# Minibinder variants against a Pseudonocardia SRPBCC family protein

The target is an SRPBCC family protein from Pseudonocardia.

Target sequence: MDEASVTIAAAPDKVWATVTDITNMGKWSPSNTGGKWTKGASGPAPGAHFAAWNKKGVARWVTHCEVIECEEPSKFAFQVAENHMQWGWKIAATDDGGTELTQWRHRTAMPALPIRMFVKMLWGGIDQLDANMVDGMRDTLNAIKRDLEATPASA

Starting binder: NEEDEIEKEMDEVGDVGQELVQAIEKKDKEAIKRILKQLKGFPKEILLAFIKVNRRVFREALKILKEQ

In silico complex, binder last:
């Protein structure tokens, strides 16, 4: 399991709205270019499905996701069918009215051979993918922080 | 042994796949043809699994080869 955290000078409900908007994940997620709630879902809810569009160089792929935790405003997580990855957010209020935002990822099973070959092709292997994703998590958290703190009162 | 051989083939398919991605980016038809021929040399089960997860990459390669 990989995990990273940041403190954000914004209320938990604003952080919740940002991290659960899967249609705009591309603003802060390195590979994502968009997403859509599917199978009758219109927003975050337990068991809701969404598709995510992904890009790296010329490679394009769709991932199919199911929400596995949705406890507004504190927890949002989903699982990815293709690679057995879980991604999640923990949102905790701080004493000063801000938020401690944590992103975590957890692989529940080793990906099947075709996915491992795909990972080799694009990242050079599972270990390299994991290192890249950990670095990307910190960049993602910092991007979210900057976006939310860039309201008129931010320096 | 058998486990080492599978790992070796997995590494090779991944490396060849990376070359294919680069050839597609350059629209290098000769490289694409060479690399697709290279991929035929892998065991069918491995190749079919690789194609299944990379369908869009292969579709793009074939599209470039058909452009005249």
């Amino acid at each position: 399991m990989d995990e990273a955290s940041v403190t954000i000078a914004a209320a938990p409900d604003k952080v919740w709205a940002t991290v659960t908007d899967i249609t705009n994940m591309g603003k802060w997620s390195p590979s994502n270019t968009g997403g859509k709630w599917t199978k009758g879902a219109s927003g975050p809810a337990p068991g809701a499905h969404f598709a995510a569009w992904n890009k790296k160089g010329v490679a394009r792929w769709v991932t199919h996701c199911e929400v596995i935790e949705c406890e507004e405003p504190s927890k949002f997580a989903f699982q990815v069918a293709e690679n057995h990855m879980q991604w999640g957010w923990k949102i905790a209020a701080t004493d000063d009215g801000g938020t401690e935002l944590t992103q975590w990822r957890h692989r529940t099973a080793m990906p099947a051979l075709p996915i491992r070959m795909f990972v080799k092709m694009l990242w050079g292997g599972i270990d390299q993918l994991d290192a890249n994703m950990v670095d990307g998590m910190r960049d993602t958290l910092n991007a979210i922080k900057r976006d939310l703190e860039a309201t008129p009162a931010s320096a | 042994n058998e486990e080492d051989e599978i790992e070796k083939e997995m590494d090779e398919v991944g490396d060849v796949g990376q070359e294919l991605v680069q050839a597609i980016e350059k629209k290098d038809k000769e490289a694409i043809k060479r690399i697709l021929k290279q991929l035929k040399g892998f065991p069918k089960e491995i190749l079919l699994a690789f194609i299944k997860v990379n369908r869009r990459v292969f579709r793009e390669a074939l599209k470039i080869l058909k452009e005249q």

Binding has not been measured, and every structure and outcome described here is a computed prediction.

## Ile24→Val/Asn54→His

Swapping Ile24→Val in the binder's first helix and Asn54→His in its third gives a poorer predicted binder than the start. Neither design can be placed reliably on the target, so contacts offer no explanation. The starting design remains the running best.

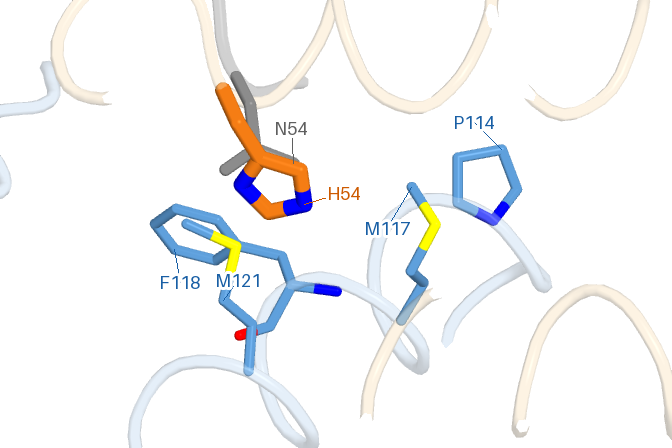
Asn54→His near target Pro114, Met117, Phe118 and Met121, with the old side chain in gray, the new one in orange and target residues in blue. In every panel, a dashed line is a polar contact in that particular model; the text follows the consensus of the predictions, so the two can differ.

## Gln18→Arg

With Gln18→Arg in helix 1, predicted affinity increases sharply. The binder now takes up a defined position, with Arg18 hydrogen bonding to the backbone of target Met121 and Leu122 and lying against Met121, Trp123 and Gly124. Arginine is long and carries several hydrogen bond donors, which probably lets it anchor the binder at the end of this target helix. The variant becomes the running best.

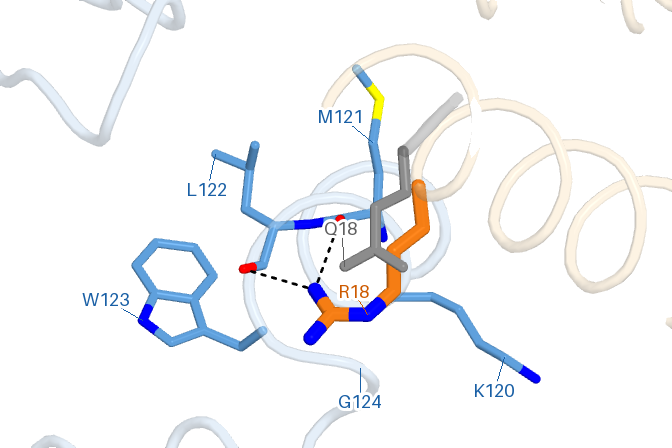
Gln18→Arg beside target Met121, Leu122, Trp123 and Gly124.

## Glu7→Leu/Ile24→Phe

The helix 1 pair Glu7→Leu/Ile24→Phe is expected to hurt badly. In the running best, Glu7 forms a salt bridge with target Arg116 and touches Leu113, while Ile24 rests on target Val58. The variant has no dependable placement. Leucine cannot keep the salt bridge and phenylalanine may be too bulky, but their effects cannot be separated.

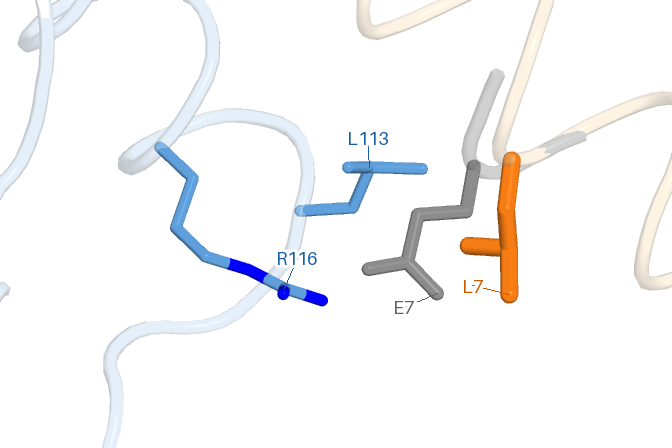
Glu7→Leu with target Leu113 and Arg116.

## Glu7→Asp/Arg56→Trp

Predicted binding is greatly reduced by Glu7→Asp/Arg56→Trp. Asp7 still meets target Leu113 but loses the salt bridge to Arg116, presumably because it is shorter. In helix 3, Arg56 lies against the similarly charged target Arg60, whereas Trp56 contacts target Val58, Ala59, Met121 and Leu122. Removing a possible repulsion and adding hydrophobic contact is not enough to make this pair favorable.

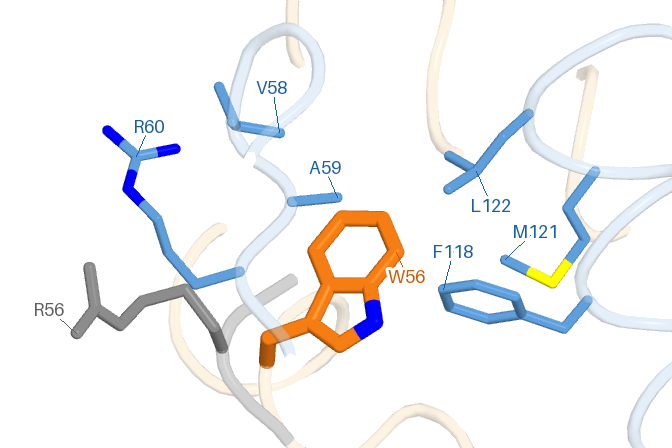
Arg56→Trp among target Val58, Ala59, Arg60, Met121 and Leu122.

## Val21→Tyr

The modelled interface deteriorates with Val21→Tyr in helix 1. Valine sits against target Met121; tyrosine instead reaches target Lys56, Val58 and Leu122 and hydrogen bonds to the Lys56 backbone. Binder Val57 also loses target Met121, although binder Val13 gains Met117. Thinner coverage of Met121 may outweigh the new contacts in this setting.

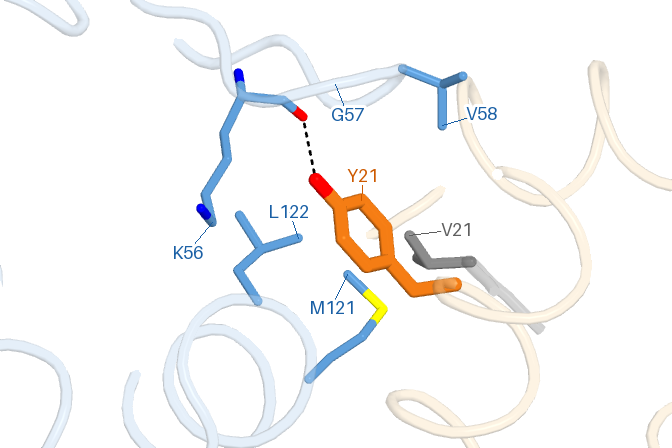
Val21→Tyr with target Lys56, Val58, Met121 and Leu122.

## Arg56→Ala/Glu60→Trp

Arg56→Ala/Glu60→Trp, both in helix 3, yields a much poorer predicted binder. Ala56 gives up target Arg60 and only grazes Val58, while Trp60 lies against target Val58 as the glutamate does. Binder Val53 and Val57 come away from target Met117 and Met121 respectively, though Val13 picks up Met117. This suggests that helix 3 is less well seated.

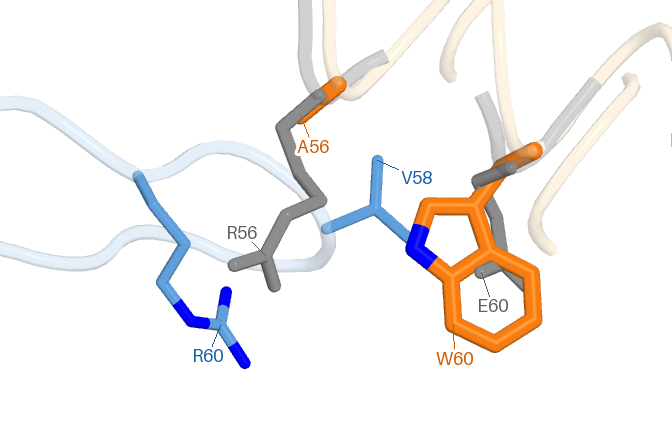
Arg56→Ala/Glu60→Trp next to target Val58 and Arg60.

## Gly14→Lys/Ile24→Glu

When helix 1 carries Gly14→Lys/Ile24→Glu, predicted affinity decreases steeply, and the binder's position becomes uncertain. Gly14 lies just within reach of target Met117, Lys120 and Met121, so a lysine could crowd them or repel Lys120. Glu24 would put a charge beside the hydrophobic target Val58. Either swap could be responsible.

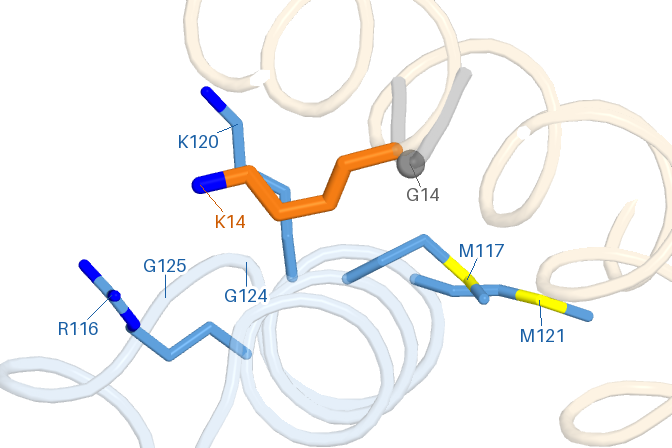
Gly14→Lys, overlaid on the running best's pose, near target Met117, Lys120 and Met121.

## Arg18→Gln/Ala49→Glu

Combining Arg18→Gln with Ala49→Glu in helix 3 strongly reduces predicted binding. Gln18 still touches target Met121 but lacks the backbone hydrogen bonds and the contacts with Trp123 and Gly124. Position 49 trades a faint contact with target Met117 for one with Pro114. Given the earlier effect of Gln18→Arg alone, losing arginine is probably the main cost.

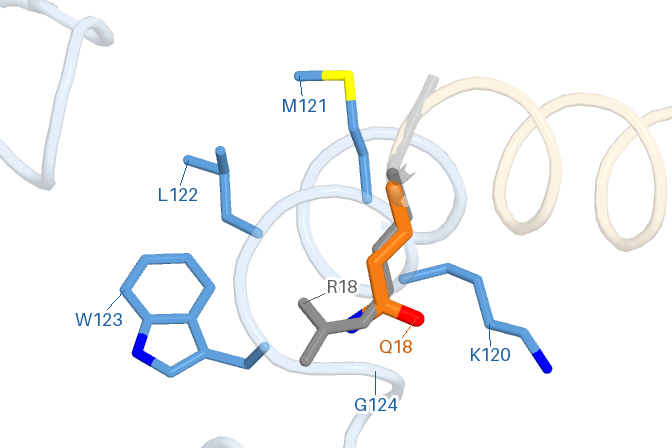
Arg18→Gln beside target Met121, Leu122, Trp123 and Gly124.

## Phe50→Leu

Phe50→Leu in helix 3 is expected to hurt. Both side chains meet target Met117 and Met121, while nearby, Met117 loses binder Val53 and gains binder Val13. Aromatic rings interact well with methionine, and the smaller leucine may fill this space less completely.

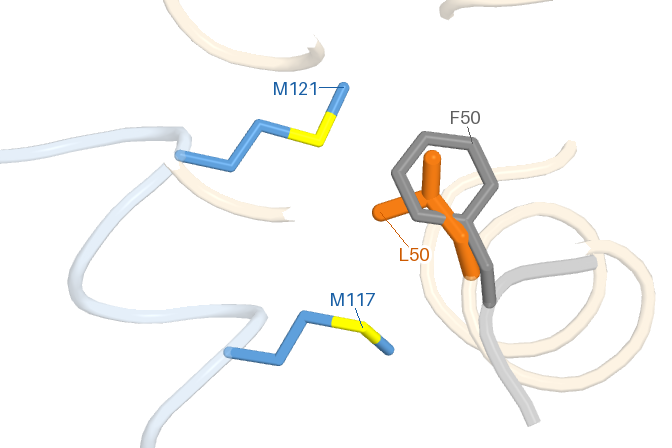
Phe50→Leu with target Met117 and Met121.

## Phe50→Ile/Arg56→Ala

The variant Phe50→Ile/Arg56→Ala is a poorer predicted binder than the running best. Ile50 keeps target Met117 and Met121, and Met117 again exchanges binder Val53 for Val13. Ala56 touches target Arg60 without bringing a like charge. The result fits a preference for a ring at position 50, although the second swap may contribute.

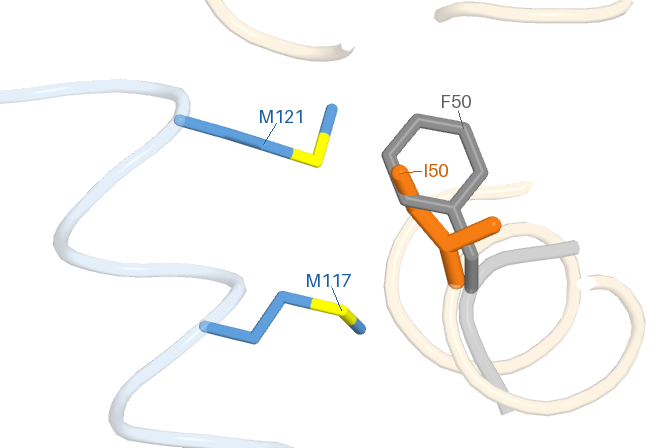
Phe50→Ile with target Met117 and Met121.

## Ala49→Asp

Predicted affinity decreases with Ala49→Asp alone. Alanine only brushes target Met117, whereas aspartate rests on Pro114. Binder Val13 gains target Met117, but binder Val53 and Val57 lose their methionine contacts. A charge beside a nonpolar proline may be a poor exchange for that packing.

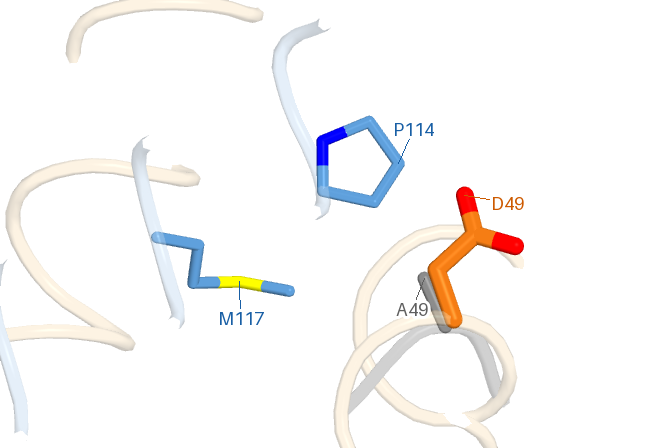
Ala49→Asp near target Pro114 and Met117.

## Val53→Trp/Asn54→Tyr

With Val53→Trp/Asn54→Tyr in helix 3, the modelled interface deteriorates severely. In the running best, Val53 fits against target Met117 and Phe118, and Asn54 against target Met121. The variant cannot be positioned with confidence, perhaps because there is no room for two large rings so near the target helix.

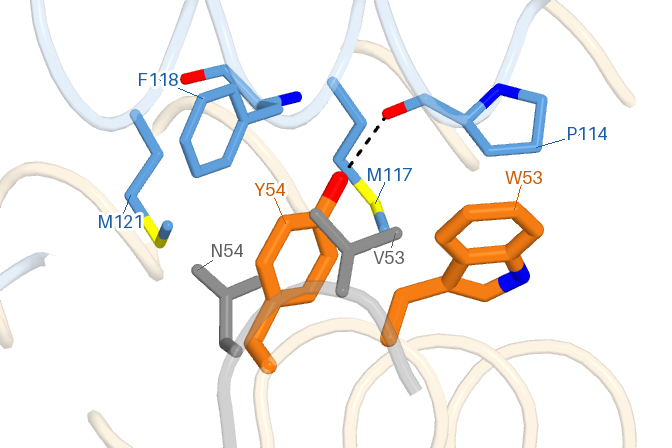
Val53→Trp/Asn54→Tyr with target Pro114, Met117, Phe118 and Met121.

## Arg18→Asp/Val53→Thr

Arg18→Asp/Val53→Thr makes a far poorer predicted binder, again without a settled position. Aspartate cannot donate the hydrogen bonds that Arg18 makes to the target backbone, and threonine would bring a hydroxyl to the nonpolar target Met117 and Phe118. Both are plausible costs. The running best still carries only Gln18→Arg.

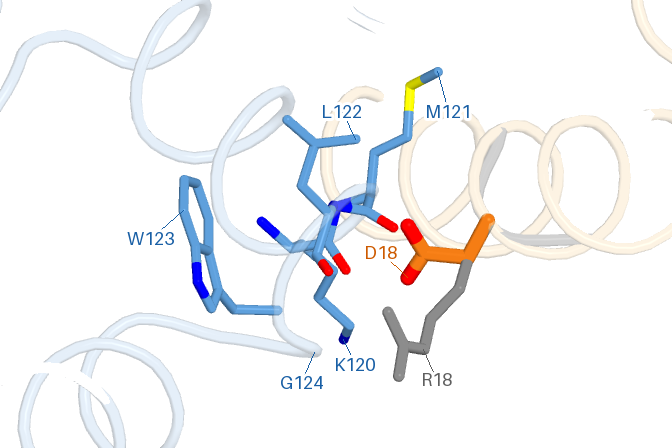
Arg18→Asp, overlaid on the running best's pose, beside target Met121, Leu122, Trp123 and Gly124.

## Met10→Tyr/Ala49→Asp

Pairing Met10→Tyr in helix 1 with Ala49→Asp improves predicted binding. Tyr10 keeps methionine's contacts with target Leu113 and Met117 and adds Pro114, which Asp49 also touches. Target Met117 gains binder Val13 and loses binder Val53, so that exchange does not by itself mark a poorer design.

Since Ala49→Asp alone is unfavorable, the gain probably comes from the broad tyrosine ring, either by itself or in cooperation with the aspartate. Both swaps enter the running best.

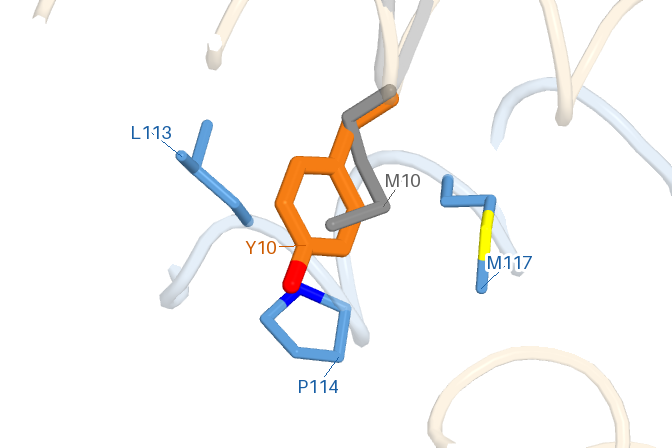
Met10→Tyr with target Leu113, Pro114 and Met117.

## Val21→Tyr/Val53→Leu

The modelled interface improves with Val21→Tyr/Val53→Leu. This time Tyr21 retains valine's contact with target Met121 while adding Lys56, Gly57, Val58 and Leu122, and it hydrogen bonds to the backbone of Lys56 and Gly57. Leu53 keeps target Phe118 and extends to Pro114.

Val21→Tyr is unfavorable on the earlier running best, so its value may depend on the surrounding side chains. Leu53 is never tried alone, which leaves the credit unassigned. Both swaps are carried forward.

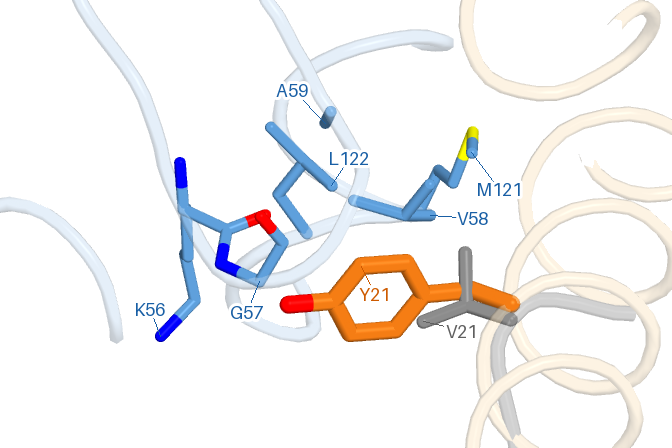
Val21→Tyr among target Lys56, Gly57, Val58, Met121 and Leu122.

## Asp15→Glu/Asp49→Ser

After Asp15→Glu/Asp49→Ser, predicted binding is essentially unchanged. The salt bridge from Asp15 in helix 1 to target Lys120 gives way to a glancing contact, and Ser49 only skims target Pro114 and Met117. Binder Arg18 regains target Trp123, while binder Tyr21 and Val57 lose Met121 and Ile24 loses Val58. The contacts do not explain why these losses cost so little. Neither swap is kept.

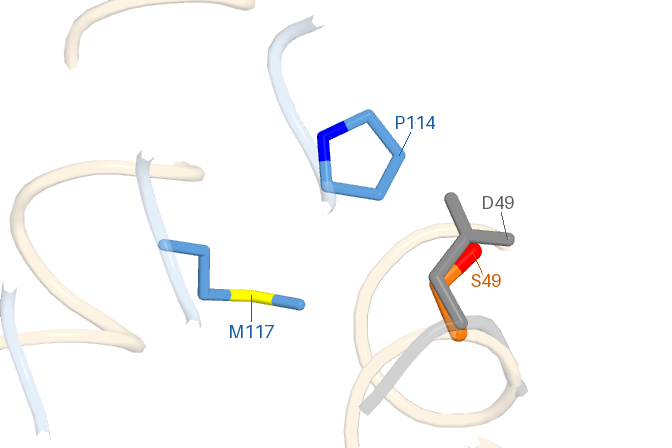
Asp49→Ser near target Pro114 and Met117.

## Met10→Tyr/Gln18→Arg/Val21→Tyr/Ala49→Asp/Val53→Leu

The best design overall carries these five swaps. It is a far better predicted binder than the start, and its interface is modelled with confidence.

Final binder: NEEDEIEKEYDEVGDVGRELYQAIEKKDKEAIKRILKQLKGFPKEILLDFIKLNRRVFREALKILKEQ

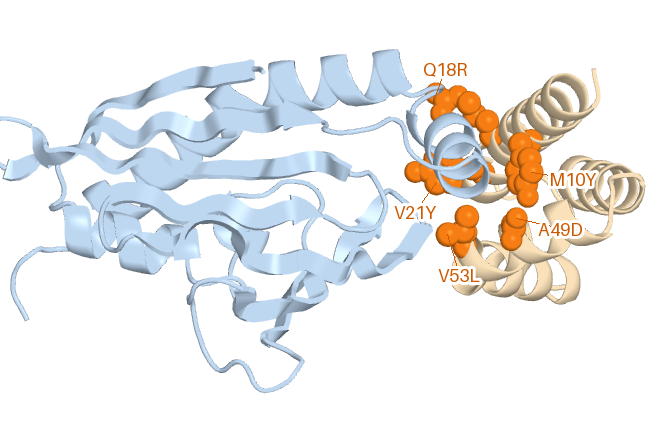
The final complex, with the target in pale blue, the binder in pale orange and side chains that differ from the start as orange spheres.

## What the predictions favor

The predictions favor a binder whose first and third helices cover the target's hydrophobic stretch of Leu113, Pro114, Met117, Phe118, Met121 and Leu122. The clearest preference is arginine at binder position 18, donating hydrogen bonds to the backbone at the end of that stretch.

Aromatic side chains suit binder positions 10 and 50, with tyrosine over target Leu113, Pro114 and Met117, and phenylalanine against Met117 and Met121. Tyrosine at 21, reaching the backbone of target Lys56 and Gly57, is favored in a design that also has Leu53, Tyr10 and Asp49. At the edge, binder Glu7 pairs with target Arg116, and binder Asp11 and Asp15 with target Lys120, although the Asp15 bridge appears dispensable.

The predictions argue against replacing Arg18, putting a smaller aliphatic residue at 50, or introducing Asp49 or Tyr21 without their companion swaps. Less certainly, because the evidence comes from paired swaps, they favor keeping glutamate at 7, glycine at 14 and isoleucine at 24, and avoiding bulky rings at 53, 54, 56 and 60.